The target is soluble inorganic pyrophosphatase from Zea mays.

Target sequence: MSEEDKTAASAEQPKRAPKLNERILSSLSRRSVAAHPWHDLEIGPDAPAVFNVVVEITKGSKVKYELDKKTGLIKVDRVLYSSVVYPHNYGFVPRTLCEDNDPMDVLVLMQEPVVPGSFLRARAIGLMPMIDQGEKDDKIIAVCADDPEYRHYNDISELSPHRLQEIKRFFEDYKKNENKEVAVDAFLPATTAREAIQYSMDLYAQYILQSLRQ

Starting binder: MSILEELKEEMEKYSKKISEGSSDYDESVYNFRLLYDLFKHFAKNKKLSDEELKITDEVEELFKKLQ

The two are predicted to dock like this:
């Protein structure tokens, strides 16, 4: 015995129109298999000084994970050929765009590894200019704002030279066995990092405007 | 046109679609909120001219209507 009982909801009159709430409204009519962390996560109210980071690659990993721009999932790109591992948690800043059409990359100094797909609050402390196979691929150096050991750092000049050398050598070497060239310049201060993040926010906004007008 | 004006213009388009209850309602709500978040970041981080302050007031009225 089966009866179709399709109730077109004859909704009672609401007291007032529901408040605009992106999450509630999205769940009522349109379902996504997964949130797209590049577009769906806000950058944070204190950007570009403090911002959210979506972690792609765990501190200590030889696996290079990356955002799949089509699905929003964190996918395995490859296992590194190198004998080195990522020295710190690594990911991207949501709602940013760089000239290489990717979101802004961030290395996040903090005590512990975190799982890929997590997000956290970071504070920019510096910028690492980098050329990867002829293309500019600058990285933000940041600290986890909620890590009591790291949250007091405000500028890259406050880190020991050894930490900076470790980061630099990792990025210079991690593609060496893949016959790819990476050049890393001197680290730049937090003020320059914040300017770079702001610029990437500007590019993202223009990208969104262009996309919506098509 | 300034980025603030461009963002407001797009928000007005989606505000209209939301008010009309179009088949693209959920997408329109998503796009409206994204544009609003972008607008707030740009407006917060600069000294606003009198014209830009007026644009900000208009955007807040658009947001208020949809609540």
């Amino acid at each position: 015995m089966s009866e179709e009982d399709k109730t077109a909801a004859s909704a009672e009159q609401p007291k007032r129109a529901p408040k605009l709430n992106e999450r509630i409204l999205s769940s009522l009519s349109r379902r996504s298999v997964a949130a797209h962390p590049w577009h769906d996560l806000e950058i944070g109210p204190d950007a570009p000084a403090v911002f959210n980071v979506v972690v792609e690659i765990t501190k200590g990993s030889k696996v290079k994970y990356e955002l799949d721009k089509k699905t929003g999932l964190i996918k395995v790109d490859r296992v590194l050929y190198s004998s080195v591992v990522y020295p710190h948690n690594y990911g991207f800043v949501p709602r940013t765009l760089c000239e290489d059409n990717d979101p802004m990359d961030v290395l996040v100094l903090m005590q512990e590894p975190v799982v890929p797909g997590s997000f956290l609050r970071a504070r920019a402390i510096g910028l690492m200019p980098m050329i990867d196979q002829g293309e500019k691929d600058d990285k933000i150096i940041a600290v986890c704002a909620d890590d009591p050991e790291y949250r007091h750092y405000n500028d890259i000049s406050e880190l020991s030279p050894h930490r900076l050398q470790e980061i630099k050598r990792f990025f210079e070497d991690y593609k060496k066995n893949e016959n790819k060239e990476v050049a890393v310049d001197a680290f730049l201060p937090a003020t320059t990092a914040r300017e770079a993040i702001q610029y990437s926010m500007d590019l993202y906004a223009q990208y969104i405007l262009q996309s919506l007008r098509q | 046109m300034s980025i603030l004006e461009e963002l407001k213009e797009e928000m007005e388009k989606y505000s209209k679609k939301i008010s009309e209850g179009s088949s693209d309602y959920d997408e329109s709500v998503y796009n409206f909120r994204l544009l609003y978040d972008l607008f707030k970041h740009f407006a917060k981080n600069k000294k606003l001219s009198d014209e830009e302050l007026k644009i900000t007031d208009e955007v807040e009225e658009l947001f208020k209507k949809l609540q």

All structures, gains, losses and neutral effects described here are computed, not measured.

Problem: Binder Lys44 hydrogen-bonds to the backbone of target Pro45, while binder Leu66 makes no stable target contact. What do K44F and L66V do together?

Solution: The pair is predicted to be tolerated, and the starting design remains the incumbent, the best so far. Neither new residue holds onto the target and the pose shifts, so the hydrogen bond seems dispensable.

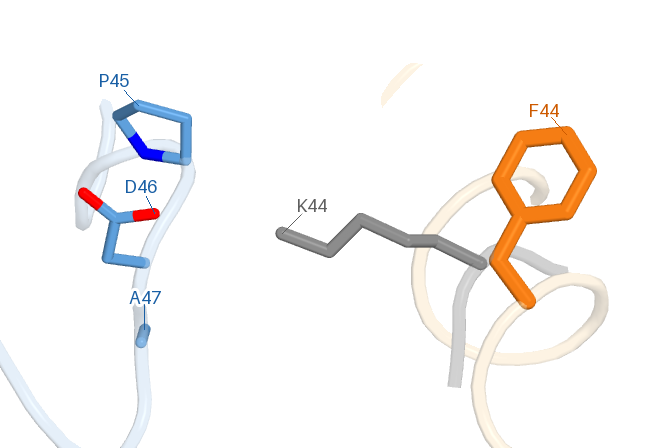
K44F near target Pro45, Asp46 and Ala47, with the old side chain gray, the new one orange and target residues blue. The close-ups each come from a single predicted structure, whose polar contacts are dashed; the text follows the consensus of the predictions, so the two can differ.

Problem: Leu34, on binder helix 2, rests against target Arg95 and Ile208. How does L34V fare?

Solution: It underperforms in silico and is dropped. Valine keeps the Arg95 contact but loses Ile208, probably because it is too short to span both.

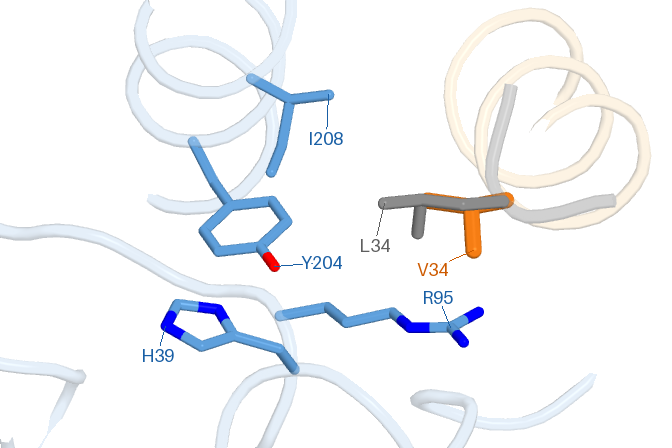
L34V with target His39, Arg95, Tyr204 and Ile208.

Problem: Phe63, on binder helix 3, has no lasting target contact. What follows from F63Y?

Solution: The computed effect is neutral, and the incumbent stays. The pose moves, but tyrosine also remains outside the interface.

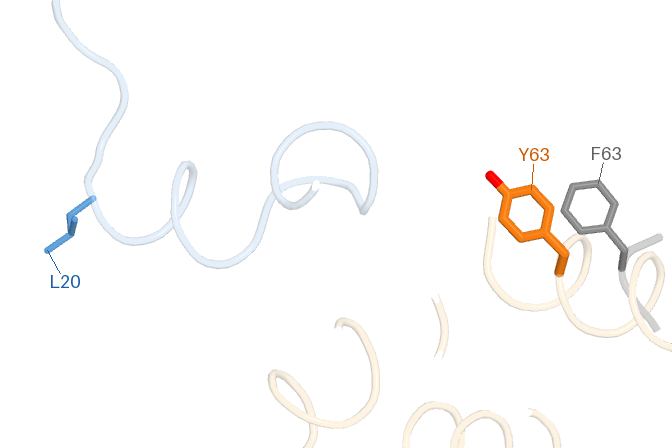
F63Y with target Leu20.

Problem: Tyr30, on binder helix 2, lies against target Asp40 and hydrogen-bonds to it and to the backbone of target His39. What does Y30E do?

Solution: The variant is a poorer predicted binder and is discarded. In a shifted pose, glutamate loses both bonds and only grazes target Arg31 and Ser32. Its negative charge probably suits the neighborhood of Asp40 badly.

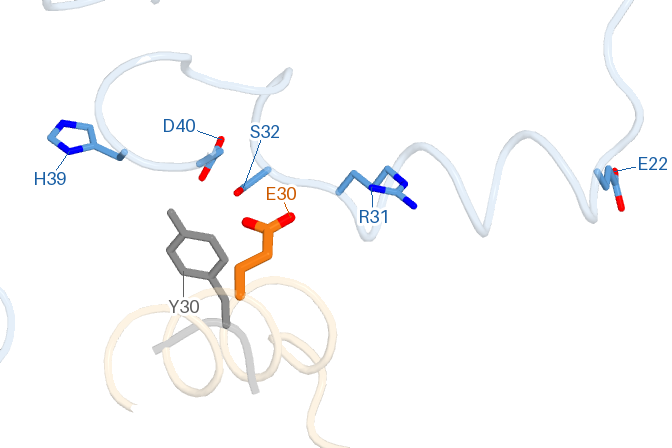
Y30E with target Arg31, Ser32, His39 and Asp40.

Problem: Asp37, on binder helix 2, forms a salt bridge with target Arg95 but sits near the like charge of target Glu42. How does D37A compare?

Solution: It ties in silico and is not kept. Alanine hardly reaches Arg95, so losing an attraction and a repulsion together may roughly balance out.

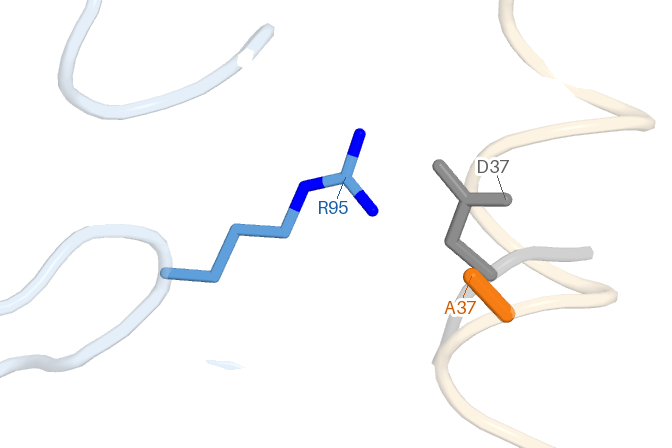
D37A beside target Arg95.

Problem: Phe42, on binder helix 2, contacts target Asp202 and Ala205. What comes of F42Y?

Solution: This variant outperforms in silico and becomes the incumbent. Tyrosine retains only the Asp202 contact, while salt bridges appear from binder Lys46 to target Asp202 and from binder Glu9 to target Arg213. A more polar ring may suit this acidic spot, though the benefit could be indirect.

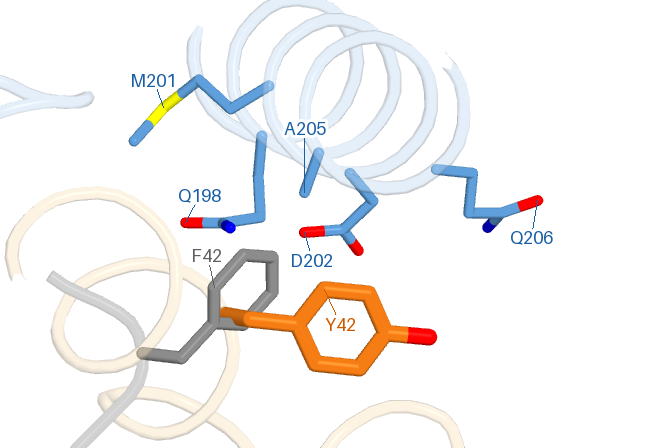
F42Y with target Gln198, Met201, Asp202, Ala205 and Gln206.

Problem: Glu9, on binder helix 1, now pairs with target Arg213. What is the effect of E9W?

Solution: The change is predicted to be tolerated but is not adopted. Tryptophan finds no stable partner. Binder Glu6 and Glu10 also pair with Arg213, which may make this bridge redundant.

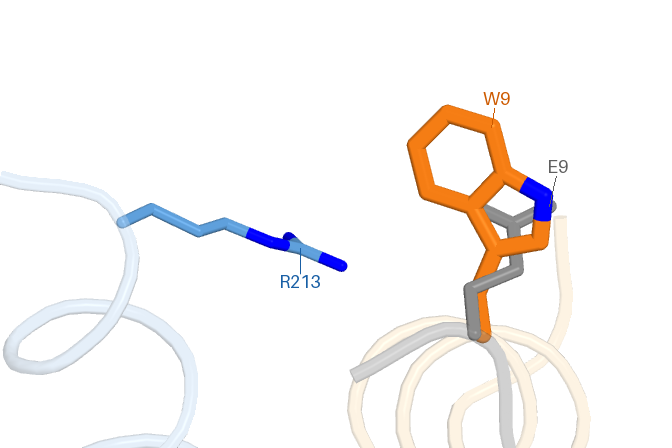
E9W beside target Arg213.

Problem: On binder helix 2, Leu38 nestles against target Tyr204, Ala205 and Ile208. Binder His41 touches target Ile43, Pro45 and Met201 and hydrogen-bonds with target Gly44 and Gln198. What happens with L38A plus H41N?

Solution: There is no clear predicted gain or loss, so the incumbent stands. Alanine reaches only Ala205, and asparagine keeps Met201 and the backbone-mediated bond to Gln198. The pose shifts, and a new salt bridge from binder Asp26 to target Arg30 may compensate.

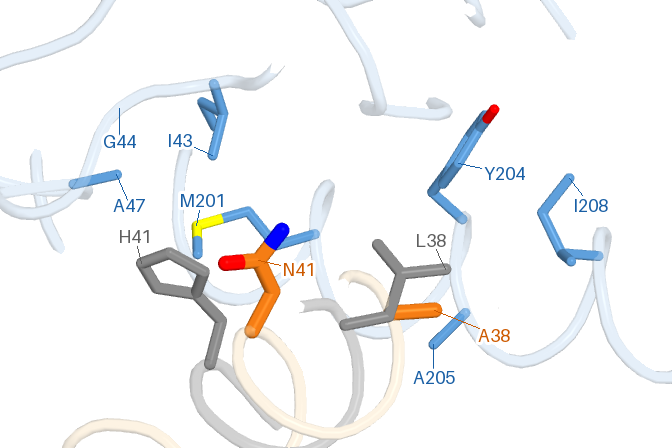
H41N and L38A with target Ile43, Gly44, Met201, Tyr204, Ala205 and Ile208.

Problem: Glu10, on binder helix 1, touches target Leu209 and pairs with target Arg213, while binder Tyr30 bonds to target His39 and Asp40. How do E10D and Y30K fare together?

Solution: They are computed to be unfavorable and are dropped. Aspartate keeps Arg213 but loses Leu209; lysine trades tyrosine's hydrogen bonds for a salt bridge to Asp40. Losing tyrosine may matter, as Y30E suggests, but the two changes are not separated.

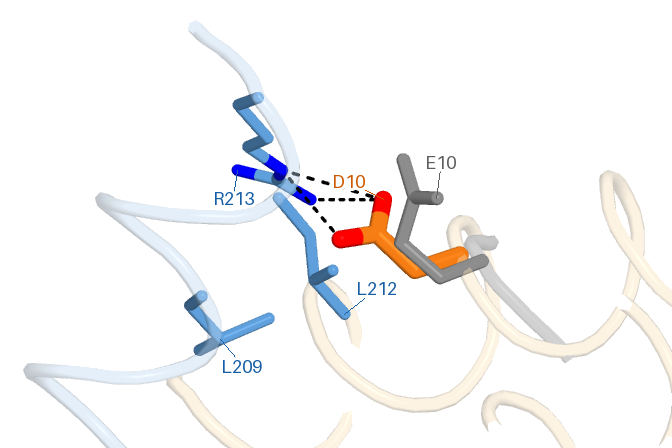
E10D with target Leu209, Leu212 and Arg213.

Problem: Ile55, on binder helix 3, lies away from the interface. What does I55A do?

Solution: It brings a slight predicted gain and is carried forward. Alanine makes no target contact either, so the contacts do not explain the result.

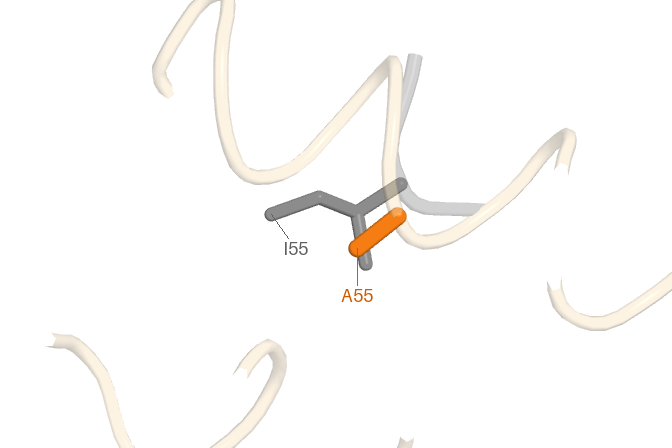
I55A, with no target residue close enough to draw.

Problem: Binder Leu38 still meets target Tyr204, Ala205 and Ile208. What about L38A alone?

Solution: The variant is level with the incumbent in silico, and leucine stays. Alanine again touches only Ala205. New contacts from binder Tyr25 and Asp26 to target Ser29 and Arg30 may offset the lost packing.

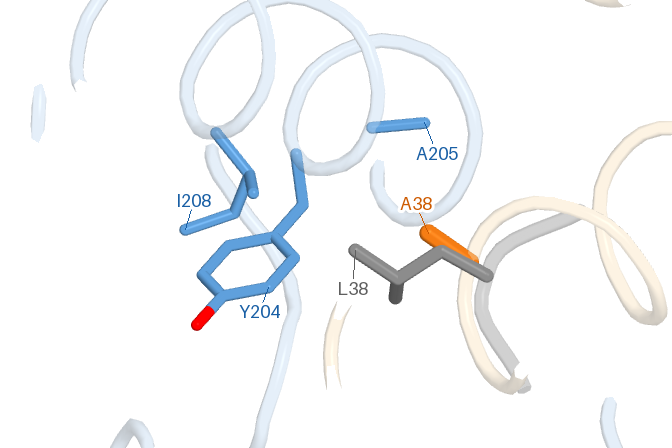
L38A with target Tyr204, Ala205 and Ile208.

Problem: Ser19, on binder helix 1, has no regular target partner, and Lys46, in a binder loop, forms a salt bridge with target Asp202. What do S19L and K46H yield?

Solution: The variant is a better predicted binder and takes over as incumbent. Histidine hydrogen-bonds to Asp202 and leans on target Gln198, while binder Asn45 gains a bond to the backbone of target Ala47. This polar network may help, but the leucine, though outside the interface, could contribute too.

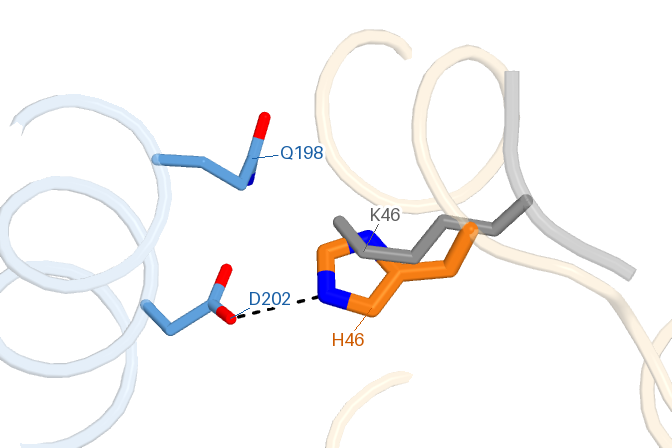
K46H with target Gln198 and Asp202, the old binder overlaid on the new pose.

Problem: Arg33, on binder helix 2, does not consistently touch the target. How does R33S compare?

Solution: It is computed to be neutral and is left behind. Serine finds no partner either, suggesting that the interface asks little of this position.

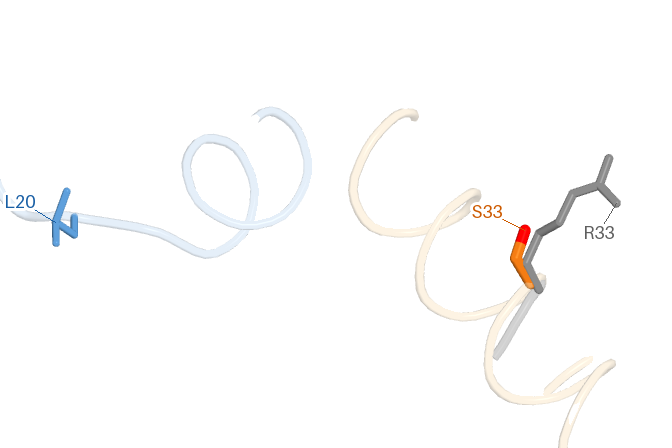
R33S with target Leu20.

Problem: Binder Leu34 contacts target Arg95 and Ile208. What is the result of L34Y?

Solution: The change is predicted to be damaging, so leucine remains. Tyrosine keeps both partners and adds packing and a hydrogen bond with target Tyr204, yet binder Leu38 loses target Ala205 and binder Glu10 loses target Leu209. Taken with L34V, this suggests a site fitted to leucine's size and shape.

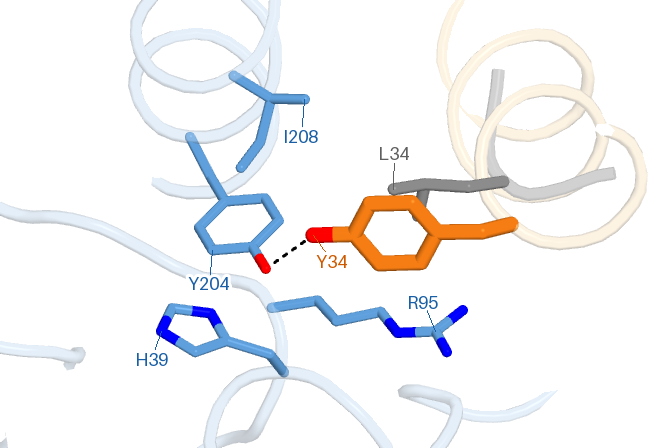
L34Y with target His39, Arg95, Tyr204 and Ile208.

Problem: Tyr14, on binder helix 1, only brushes target Leu212. What does Y14L do?

Solution: It makes little difference in silico and is not retained. Leucine has no lasting target contact, and the original touch was probably worth little.

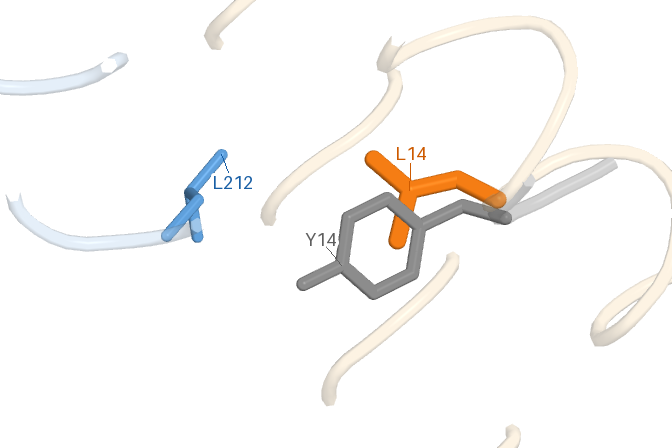
Y14L beside target Leu212.

Problem: Ile3, on binder helix 1, touches target Gln206, and binder Leu38 sits against target Tyr204, Ala205 and Ile208. How does I3F fare with L38A?

Solution: The result is a predicted loss, and neither change is kept. Phenylalanine spreads across target Ala205, Gln206 and Leu209, alanine holds only Ala205, and the pose shifts. Since L38A alone is tolerated in an earlier incumbent, the bulky ring or the combination is the likelier cause.

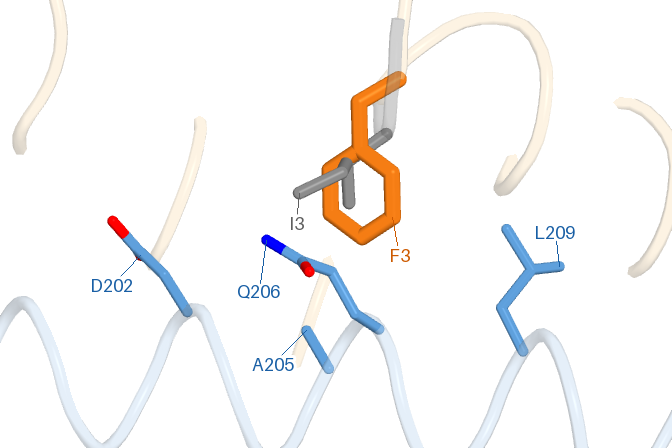
I3F with target Asp202, Ala205, Gln206 and Leu209.

Problem: Leu35, on binder helix 2, presses against target Leu212. What follows from L35H?

Solution: It is predicted to be tolerated, without displacing the incumbent. Histidine only skims target Ile208, Leu209 and Leu212. The binder repositions, and new bonds from its Glu10 and Lys13 to the backbone of target Gln214 may make up the difference.

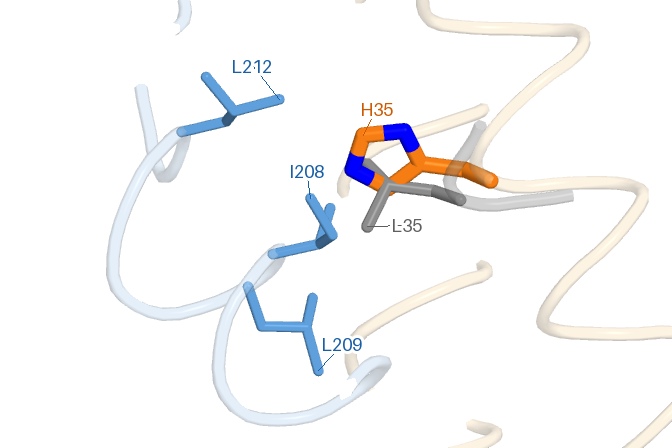
L35H with target Ile208, Leu209 and Leu212.

The best design overall carries F42Y, I55A, S19L and K46H. It far outperforms the start in silico, and its interface is predicted with confidence.

Final binder: MSILEELKEEMEKYSKKILEGSSDYDESVYNFRLLYDLFKHYAKNHKLSDEELKATDEVEELFKKLQ

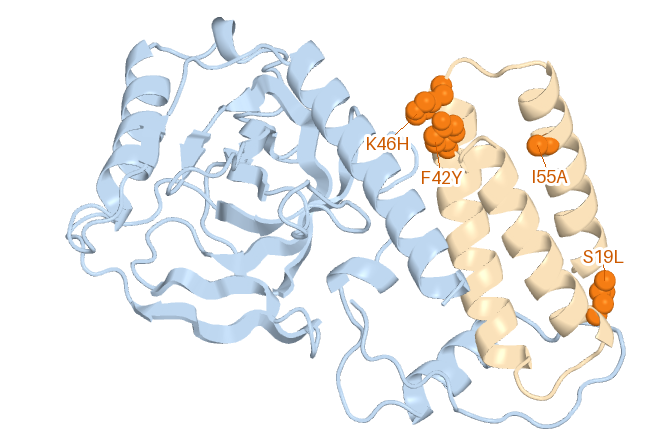
The final complex, with the target pale blue, the binder pale orange and side chains that differ from the start as orange spheres.

The predictions favor a binder that covers the target helix bearing Tyr204, Ala205, Ile208, Leu209 and Leu212 with its own Leu7, Leu34, Leu35 and Leu38, and meets target Arg213 with glutamates from helix 1. The clearest preferences are for a medium-sized hydrophobic leucine at binder position 34 and a hydrogen-bonding tyrosine at position 30, facing target Asp40. Near target Gln198 and Asp202, they favor polar rings: binder Tyr42 and perhaps His46, which is tested only alongside Leu19.

Binder positions 9, 14, 35, 37 and 38 each tolerate the single change tried. The predictions disfavor shrinking or enlarging binder Leu34, putting a charge in place of binder Tyr30, and combining a bulky ring at position 3 with alanine at 38. Extra contacts at one residue do not ensure a predicted gain when packing is lost elsewhere.